User: I want to learn what makes a small binder better against one target, going one change at a time. The target is the Type I restriction enzyme R protein N-terminal domain-containing protein from Bacteroidia, and its sequence, possibly only one domain of the protein, is: MQALKLPPFDARVKEEKGKKHIFDIIRKKFVVLTPEEWVRQHFIHFMLAAKYPASLMAVERMVVVNGLRQRADIVLYNRQGKPALIVECKAPEVPVNNTTLAQAARYNIPLQVDYLVVTNGMDNYCILLDKTGQNHQVIGQMPDFETINGKTV

User: The binder is a minibinder of 76 residues, and the starting design is: MSERERLFERLNRLHRRLDEAKARGDEREYRRILRILKRLYTDMTLDELKEYDRRRYEYYLKHGVWRGFGQRVEAQ

A model of the two together, with the target as the first chain:
Amino acid sequence: MQALKLPPFDARVKEEKGKKHIFDIIRKKFVVLTPEEWVRQHFIHFMLAAKYPASLMAVERMVVVNGLRQRADIVLYNRQGKPALIVECKAPEVPVNNTTLAQAARYNIPLQVDYLVVTNGMDNYCILLDKTGQNHQVIGQMPDFETINGKTV
Amino acid sequence: MSERERLFERLNRLHRRLDEAKARGDEREYRRILRILKRLYTDMTLDELKEYDRRRYEYYLKHGVWRGFGQRVEAQ
Repeated sequence: MQALKLPPFDARVKEEKGKKHIFDIIRKKFVVLTPEEWVRQHFIHFMLAAKYPASLMAVERMVVVNGLRQRADIVLYNRQGKPALIVECKAPEVPVNNTTLAQAARYNIPLQVDYLVVTNGMDNYCILLDKTGQNHQVIGQMPDFETINGKTV
Repeated sequence: MSERERLFERLNRLHRRLDEAKARGDEREYRRILRILKRLYTDMTLDELKEYDRRRYEYYLKHGVWRGFGQRVEAQ
């Protein structure tokens, strides 16, 4: 598990059955620690520090929209129970560039979320999607939760 | 210098060499260094992993390589 360009957090880690495990505060269980899981856990805690509600986050959740089924690494629901933001987590050695961002945007069109985050723990991008997926805009920061939830501030 | 400090210094040098190999397109050296790093990370204790993660983040902040999210690109 290489060092990341994400804020560190107080990770709960243990060894079990000869493998390292990390506690997932959203799923409330220990999971096998892989390079991708290391990124996912860092990003979960980054979102919590940014005041995203834990109760509206799901990890490795099957998301169903209009009969289409897709597993999301992290999904944030709005207060109406609709998926609003998806995070795609990659292992740090997996490149994140314009091609991978475009592929992630196309892959996530069926979920009809407003925001897509792609991270390998070293490079982080947040993308605002339109509902057709034909256009996307890289934005320079995570939106705050109230913006995601549709409230005017 | 402690054994842990020697390990972290070695990791720092390997990460620099990995970045340099990638920048010059030396895929053979890149993969060689990546294998060494993977072995070192595998053999590290969980306390060493957590401490090194913290130190690398502070290094990125201090040396201006922390960018957060990608910069806004002009859309129009």

User: Where does the binder sit, and how far can I trust the picture?

Advisor: Its helix 3 and the loop after it do most of the work. Y57 covers the target's N-terminal loop at K5, L6, P7 and P8, while Y52 and R56 rest on A3. K50 pairs with the target's D10, and D53 reaches W38, H42 and the backbone of L4. Further along, the binder's F69 fills a greasy pocket around the target's F43, F46 and M142, next to N124. Y41, on helix 2, covers M1 and Q2. All of this, structures and outcomes alike, comes from a structure prediction model, not from measurement, and real binding may differ.

User: Start with Y41E/L46H/Y57I. Describe how this variant binds the target compared with the parent, the best design so far.

Advisor: It is predicted to bind more weakly than the parent, so the starting design stays the parent. In that design Y41 lies on the target's M1 and Q2, L46 on V13 and K20, and Y57 on K5 through P8. The model finds no placement for the variant that it trusts, so its new contacts can't be read. A likely reason is that three contact residues lose size or greasiness at once, and the three can't be told apart.

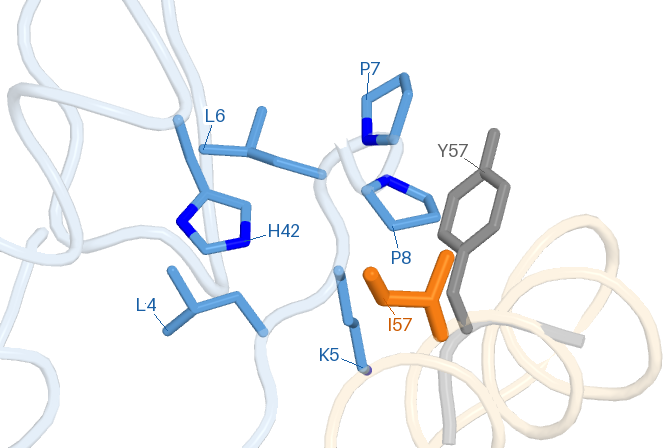
Y57I, laid onto the earlier design's pose, near target residues L4, K5, L6, P7, P8 and H42, with the old side chain gray, the new one orange and the target blue. Only one of the repeated predictions is pictured each time, with dashes for its possible hydrogen bonds; the description keeps to bonds found in a majority of the models.

User: I'm tempted to drop Y57V/A75T from the panel. Would that mean missing a better binder?

Advisor: No, drop it; predicted binding declines, and the parent is unchanged. A75 sits in the C-terminal tail with no steady contact to the target, whereas Y57 on helix 3 covers K5, L6, P7 and P8. Again the variant's pose is too uncertain to read. Valine is much smaller than tyrosine and has no ring, so it probably leaves much of that loop uncovered, though A75T came along with it.

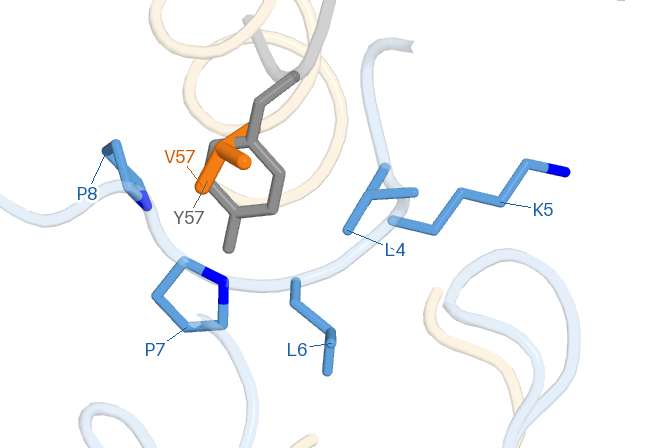
Y57V beside target residues L4, K5, L6, P7 and P8.

User: Does Y41R/Y57H/G70W do anything to binding at all?

Advisor: Yes, it is expected to weaken it, and the starting design remains the parent. Y41 and Y57 give up the contacts already described. G70, in the loop after helix 3, bonds backbone to backbone with the target's N124. No reliable pose emerges for the variant. Tryptophan is the bulkiest side chain and glycine has none, so crowding at 70 is a plausible part of the problem, but the three replacements can't be separated.

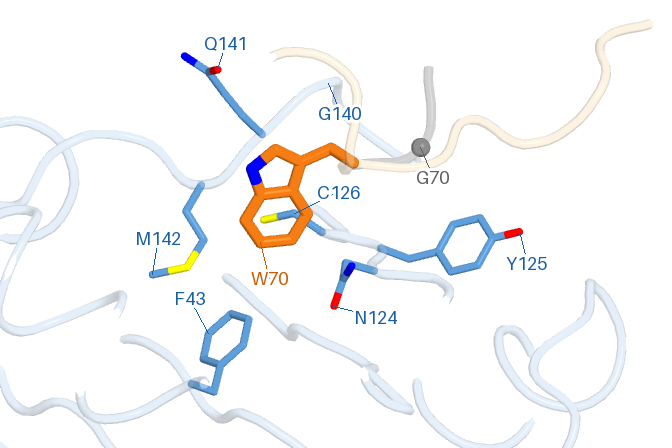
G70W beside target residues F43, N124, Y125, C126, G140, Q141 and M142.

User: Now a single replacement, F69T. Describe how it binds compared with the parent.

Advisor: It is predicted to bind more weakly than the parent, which therefore stays. F69 is in the loop after helix 3 and touches F43, F46, V117, N124, Y125, C126, Q141 and M142 of the target, the broadest contact of any binder residue. With threonine there, the model no longer commits to a pose. Since nothing else changes, the loss belongs to this position: a small, partly polar side chain probably can't fill a pocket lined with phenylalanine and methionine.

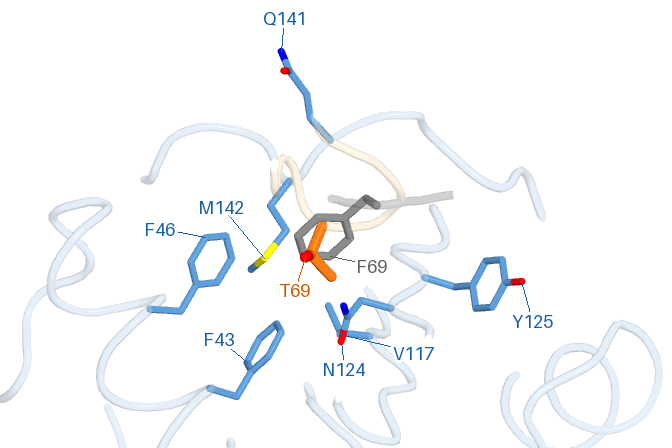
F69T beside target residues F43, F46, V117, N124, Y125, Q141 and M142.

User: I'm tempted to drop H15N/G68N/R72E. Would that mean missing a better binder?

Advisor: No, drop it; binding is predicted to decline, and the parent holds. H15 on helix 1 only grazes the target's Q2, and R72 in the tail has no steady contact. G68 matters more on paper, because its backbone hydrogen-bonds to N124. The variant's pose is unresolved. Giving position 68 a side chain may disturb that loop, but this is a guess, with three replacements made together.

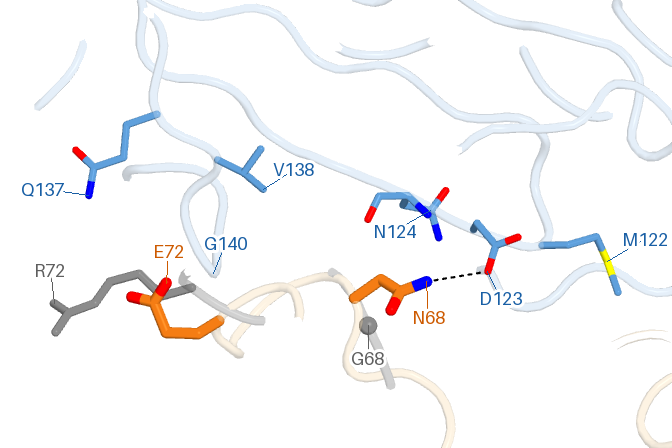
G68N and R72E beside target residues M122, D123, N124, Q137, V138 and G140.

User: Does L46Y/K50Y do anything to binding at all?

Advisor: Yes, the model expects it to weaken binding, so the parent is kept. Both residues are on helix 3. L46 rests on the target's V13 and K20; K50 forms a salt bridge with D10 and its side chain bonds to the backbone of A11. No dependable pose is available for the variant. Tyrosine carries no charge, so it can't replace the salt bridge to D10, which may explain part of the loss; the share due to L46Y is unknown.

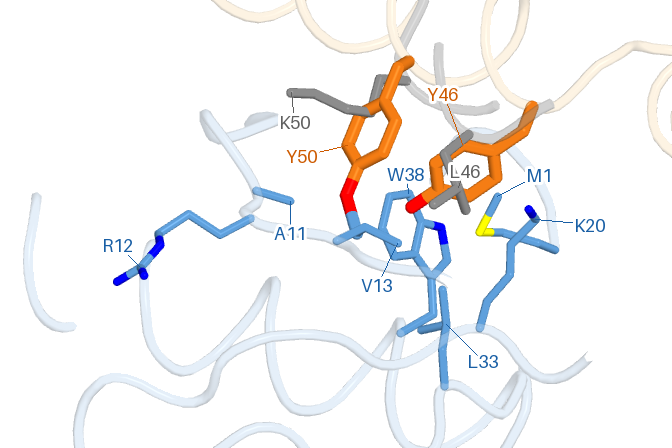
L46Y and K50Y beside target residues M1, A11, R12, V13, K20, L33 and W38.

User: What about G70I alone? Describe how it binds compared with the parent.

Advisor: It is predicted to bind more weakly than the parent, which stays as it was. Here the glycine that bonds through its backbone to the backbone of N124 is the only residue altered, so the effect can be assigned to it. The variant has no pose worth interpreting. Isoleucine is bulky and branched, and the likeliest reading is that this tight spot has little room for a side chain.

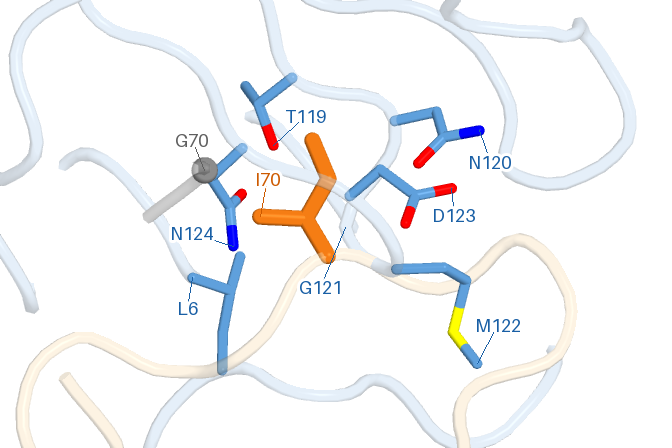
G70I, laid onto the earlier design's pose, near target residues L6, T119, N120, G121, M122, D123 and N124.

User: I'm tempted to drop W66Y. Would that mean missing a better binder?

Advisor: Yes, keep it; it is predicted to bind far better, and it becomes the new parent. W66, in the loop after helix 3, lies against the target's K5 and L6. Y66 merely grazes K5. Elsewhere, D53 gains contact with A3. On contacts alone this looks like a loss at position 66, so they don't explain the size of the gain. What it does show is that tryptophan's extra bulk isn't needed here.

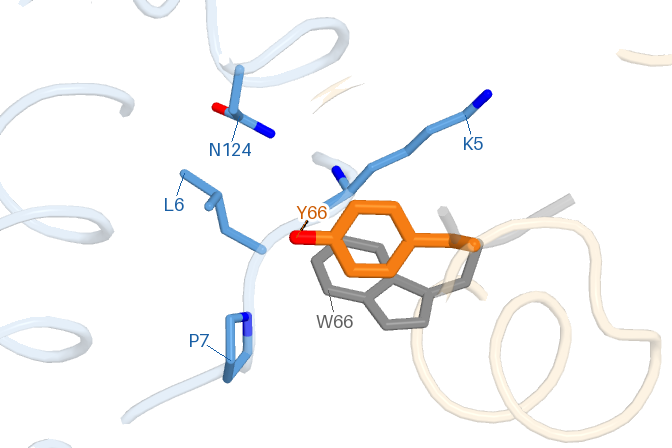
W66Y beside target residues K5, L6, P7 and N124.

User: With Y66 in the parent, does Y57L do anything to binding at all?

Advisor: Yes, it is expected to weaken it greatly, so the Y66 parent stands. Y57 covers K5, L6, P7 and P8, while L57 touches P8, F9 and D10 instead, and the whole pose shifts. D19 gains a salt bridge with K5, but L49 loses Q2 and W38, and K50 loses its bond to the backbone of A11. Leucine is greasy but smaller than tyrosine and not aromatic, which probably leaves it unable to hold the same stretch.

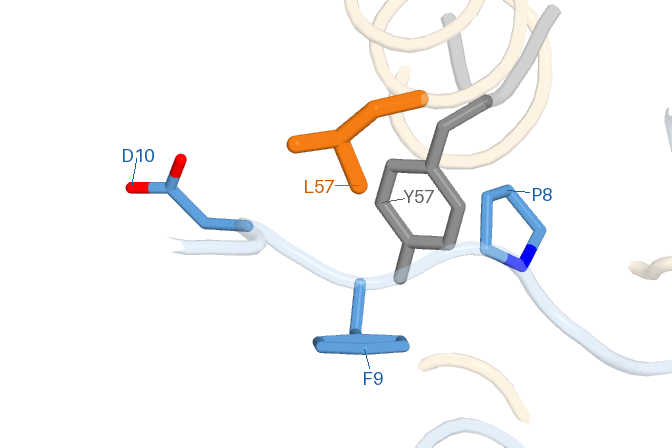
Y57L beside target residues P8, F9 and D10, with the old binder laid onto the new pose.

User: Histidine at least keeps a ring. Describe how the Y57H variant binds compared with the parent.

Advisor: It is predicted to bind much more weakly than the parent, which is retained. H57 keeps only P8 out of the four residues Y57 covers. L49 also loses Q2 and W38, and L46 loses K20. The new salt bridge from D19 to K5 and the contact of Y66 with L6 don't make up for that. A ring by itself is evidently not enough; histidine's is smaller and more polar, which likely suits this greasy stretch less well.

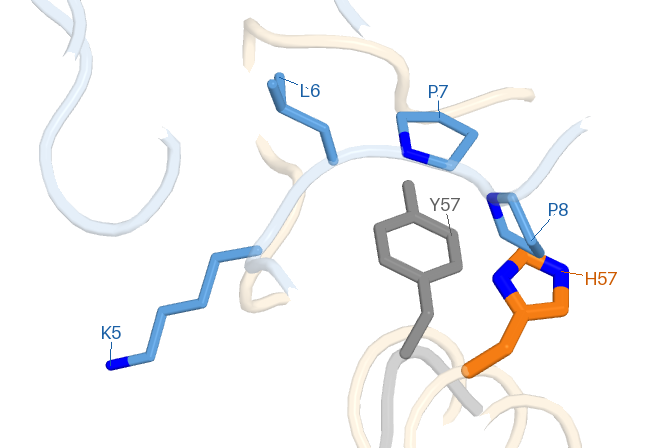
Y57H beside target residues K5, L6, P7 and P8.

User: I'm tempted to drop R67N/F69M. Would that mean missing a better binder?

Advisor: Yes, keep it; it is predicted to bind better, and it becomes the parent. Both positions are in the loop after helix 3. R67 has no steady contact, whereas the backbone of N67 hydrogen-bonds to the target's N124. M69 still sits against F43, F46, N124, Y125 and M142, giving up Q141 and picking up C126. Methionine is greasy and flexible, so it can plausibly fill the pocket without a ring. How much each replacement contributes isn't known.

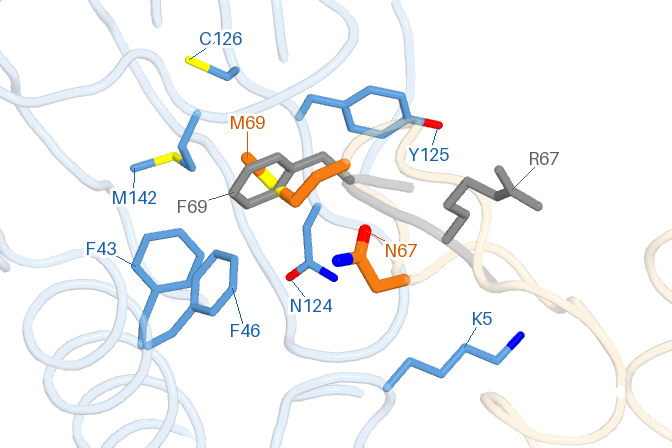
R67N and F69M beside target residues K5, F43, F46, N124, Y125, C126 and M142.

User: Does N12D/L34M/M69L do anything to binding at all?

Advisor: Yes, it is predicted to strengthen it, so this variant is the new parent. D12, on helix 1, has no steady contact, as N12 had none. On helix 2, L34 is idle but M34 reaches the target's Q2, P92 and E93. L69 keeps F43, F46, N124 and M142 and adds a backbone-to-backbone bond with M142. K38 also gains a salt bridge with E93, though L49 loses Q2 and W38. Leucine, like methionine, offers the pocket a greasy side chain, but the gain belongs to the set.

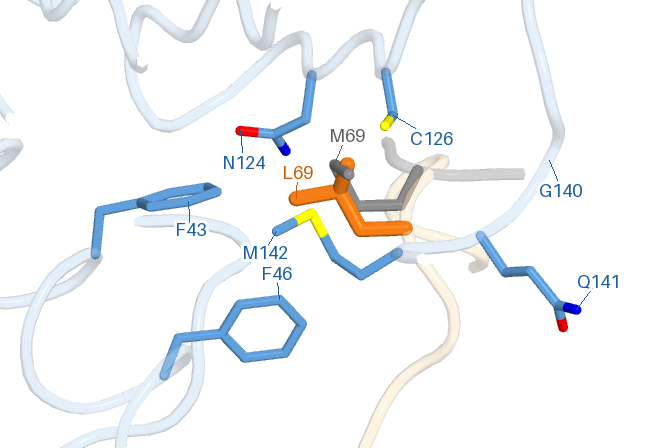
M69L beside target residues F43, F46, N124, C126, G140, Q141 and M142.

User: Describe how K50G/D53V/N67D binds compared with that parent.

Advisor: It is predicted to bind far more weakly, so the parent doesn't change. K50's side chain bonds to the backbone of A11. D53 lies against W38 and bonds to H42. N67's side chain bonds to the backbone of K5, and its own backbone to N124. The variant's pose is too unsure to show what survives. Glycine and valine can't form side-chain hydrogen bonds, which probably costs something at 50 and 53, but the three effects aren't separable.

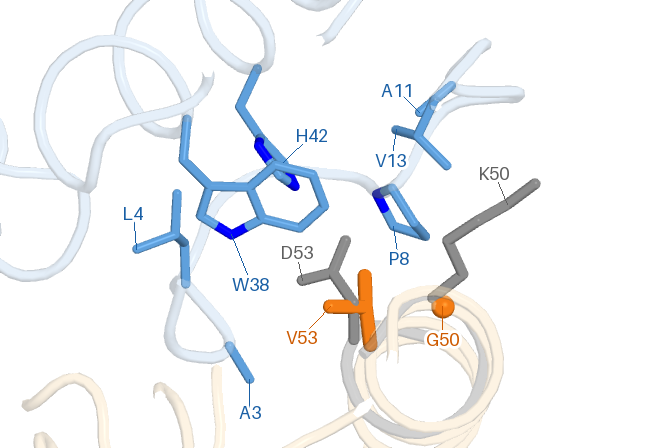
K50G and D53V, laid onto the earlier design's pose, near target residues A3, L4, P8, A11, V13, W38 and H42.

User: I'm tempted to drop L18F/D19Y, on helix 1. Would that mean missing a better binder?

Advisor: No, drop it; binding is predicted to decline, and the parent stays. L18 barely reaches the target's M122, and F18 covers it properly. D19 has a salt bridge with K5, which Y19 replaces with contact on K5 and M122. T42 and M44 each gain a backbone bond to K20, yet the prediction still falls. Losing a negative charge opposite a lysine may outweigh the added contact, though the pair was changed together.

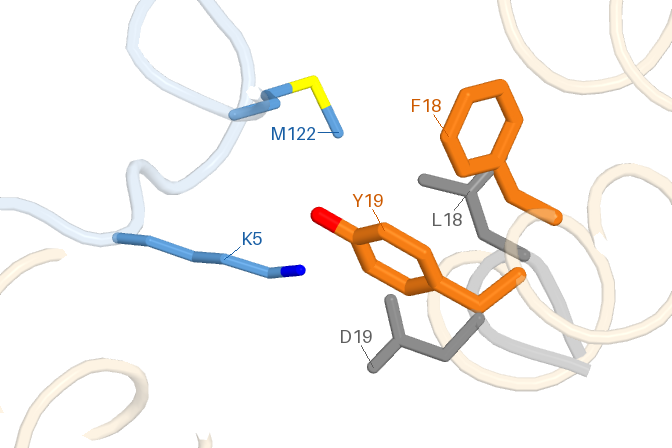
L18F and D19Y beside target residues K5 and M122.

User: Does K38F/Y41D, on helix 2, do anything to binding at all?

Advisor: Yes, it is expected to weaken it greatly, leaving the parent in place. K38 pairs with the target's E93, while F38 sits on P35 instead. Y41 covers M1 and Q2 and its side chain bonds to the backbone of A3; D41 keeps only M1, through contact and a bond to its backbone. Aspartate is much smaller than tyrosine and has no greasy surface to offer, a likely contributor, but K38F may share the blame.

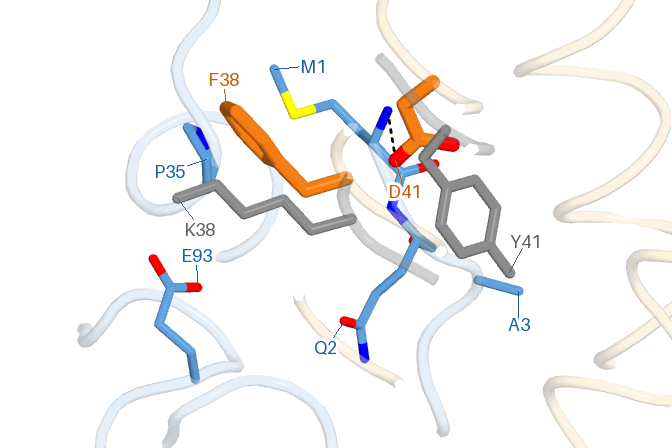
K38F and Y41D beside target residues M1, Q2, A3, P35 and E93.

User: Describe how L18R/N67D binds compared with the parent.

Advisor: It is predicted to bind far more weakly than the parent, which is kept. R18 only skims Q2 and M122, little more than L18 does. D67 keeps its backbone bond to N124 but loses both the side-chain bond to K5's backbone and the contact with K5. D19's salt bridge and V65's contact with K5 go too. A negative charge near a lysine might sound helpful, yet the grip on K5 loosens; the contacts don't say why.

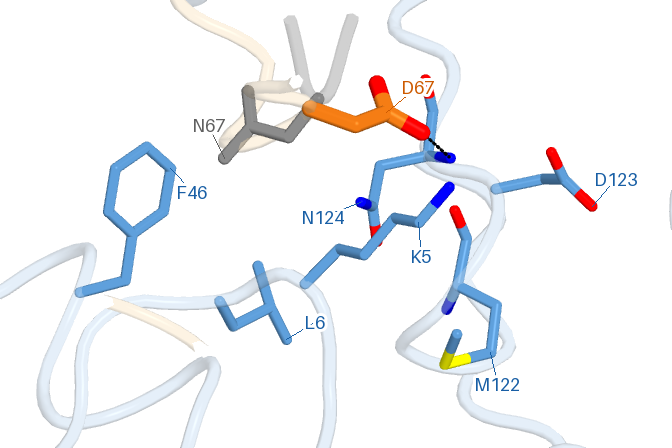
N67D beside target residues K5, L6, F46, M122, D123 and N124.

User: I'm tempted to drop L37S/V65I. Would that mean missing a better binder?

Advisor: Yes, keep it; it is predicted to bind better, and it becomes the parent. Position 37, on helix 2, has no steady contact before or after. V65, in the loop, lies on K5, while I65 barely meets it. The visible gains are elsewhere: L49 regains Q2 and W38, and Y41 regains A3. The salt bridge from K38 to E93 disappears, so it isn't essential. Nothing at the two altered positions explains the improvement directly.

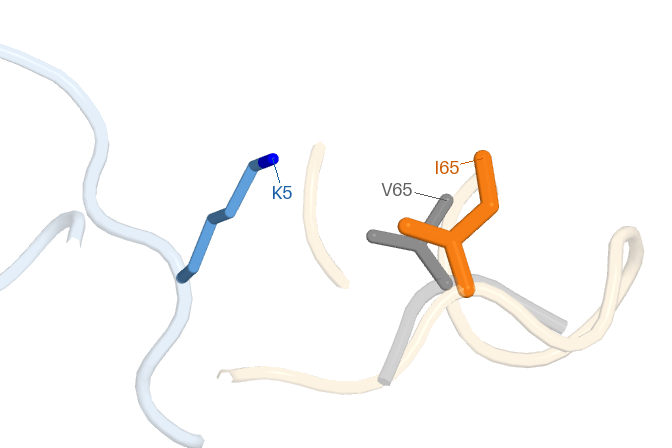
V65I beside target residue K5.

User: Does Y41L/Y57M do anything to binding at all?

Advisor: Yes, it is predicted to weaken it greatly, so the parent stays. L41 touches M1 and Q2 but loses A3, including the side-chain bond to its backbone. M57 keeps P7 and P8 and loses K5 and L6. The pose shifts, and D53 lets go of A3 and the backbone of L4. Both new side chains are greasy but lack tyrosine's ring and hydroxyl, which probably matters here, though the two can't be weighed separately.

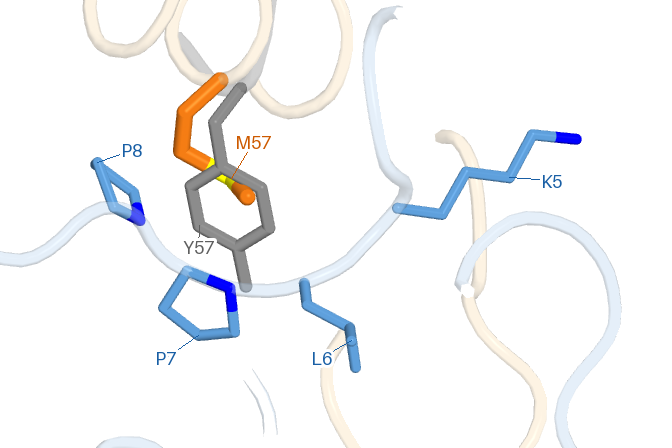
Y57M beside target residues K5, L6, P7 and P8.

User: Which design comes out best overall, and how does it differ from the start?

Advisor: The best is the parent that gained L37S/V65I. Against the starting design it carries N12D, L34M, L37S, V65I, W66Y, R67N and F69L, and it is predicted to bind far better, with a confidently modelled interface. Its sequence is: MSERERLFERLDRLHRRLDEAKARGDEREYRRIMRISKRLYTDMTLDELKEYDRRRYEYYLKHGIYNGLGQRVEAQ

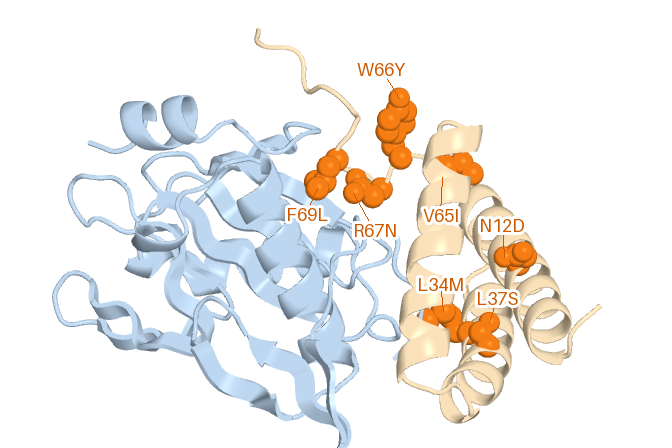
The whole final complex, target pale blue and binder pale orange, with the side chains that differ from the start as orange spheres.

User: So what does this target want from a binder?

Advisor: The predictions favor a tyrosine at 57 above all. Isoleucine, valine, histidine, leucine and methionine all do worse there, and leucine and histidine do so as lone replacements. It covers the target's loop from K5 to P8, which seems to need a large aromatic side chain.

The pocket around F43, F46 and M142 wants a greasy side chain at 69. Phenylalanine, methionine and leucine all hold it, the latter two in variants that improve, while threonine alone fails. Keep glycine at 70, since isoleucine alone does harm. Glycine at 68 is also the safer choice, though its one test was mixed with other replacements. At 66, tyrosine is favored over tryptophan.

Other lessons are less certain because replacements came together. Tyrosine at 41 looks worth keeping over the target's first residues: glutamate, arginine, aspartate and leucine all appear only in weaker variants. So do replacements of L46, K50 and D53, which suggests keeping a greasy residue at 46, a lysine at 50 that can reach A11's backbone, and an aspartate at 53 for H42 and L4. Asparagine at 67 is favored over aspartate, and an acidic residue at 19 suits K5.

What to avoid, then, is shrinking Y57, putting a small polar residue into the pocket at 69, adding bulk at 70, and assuming that more contacts always mean a better prediction. W66Y gives up contact and gains, while L18F/D19Y adds contact and loses.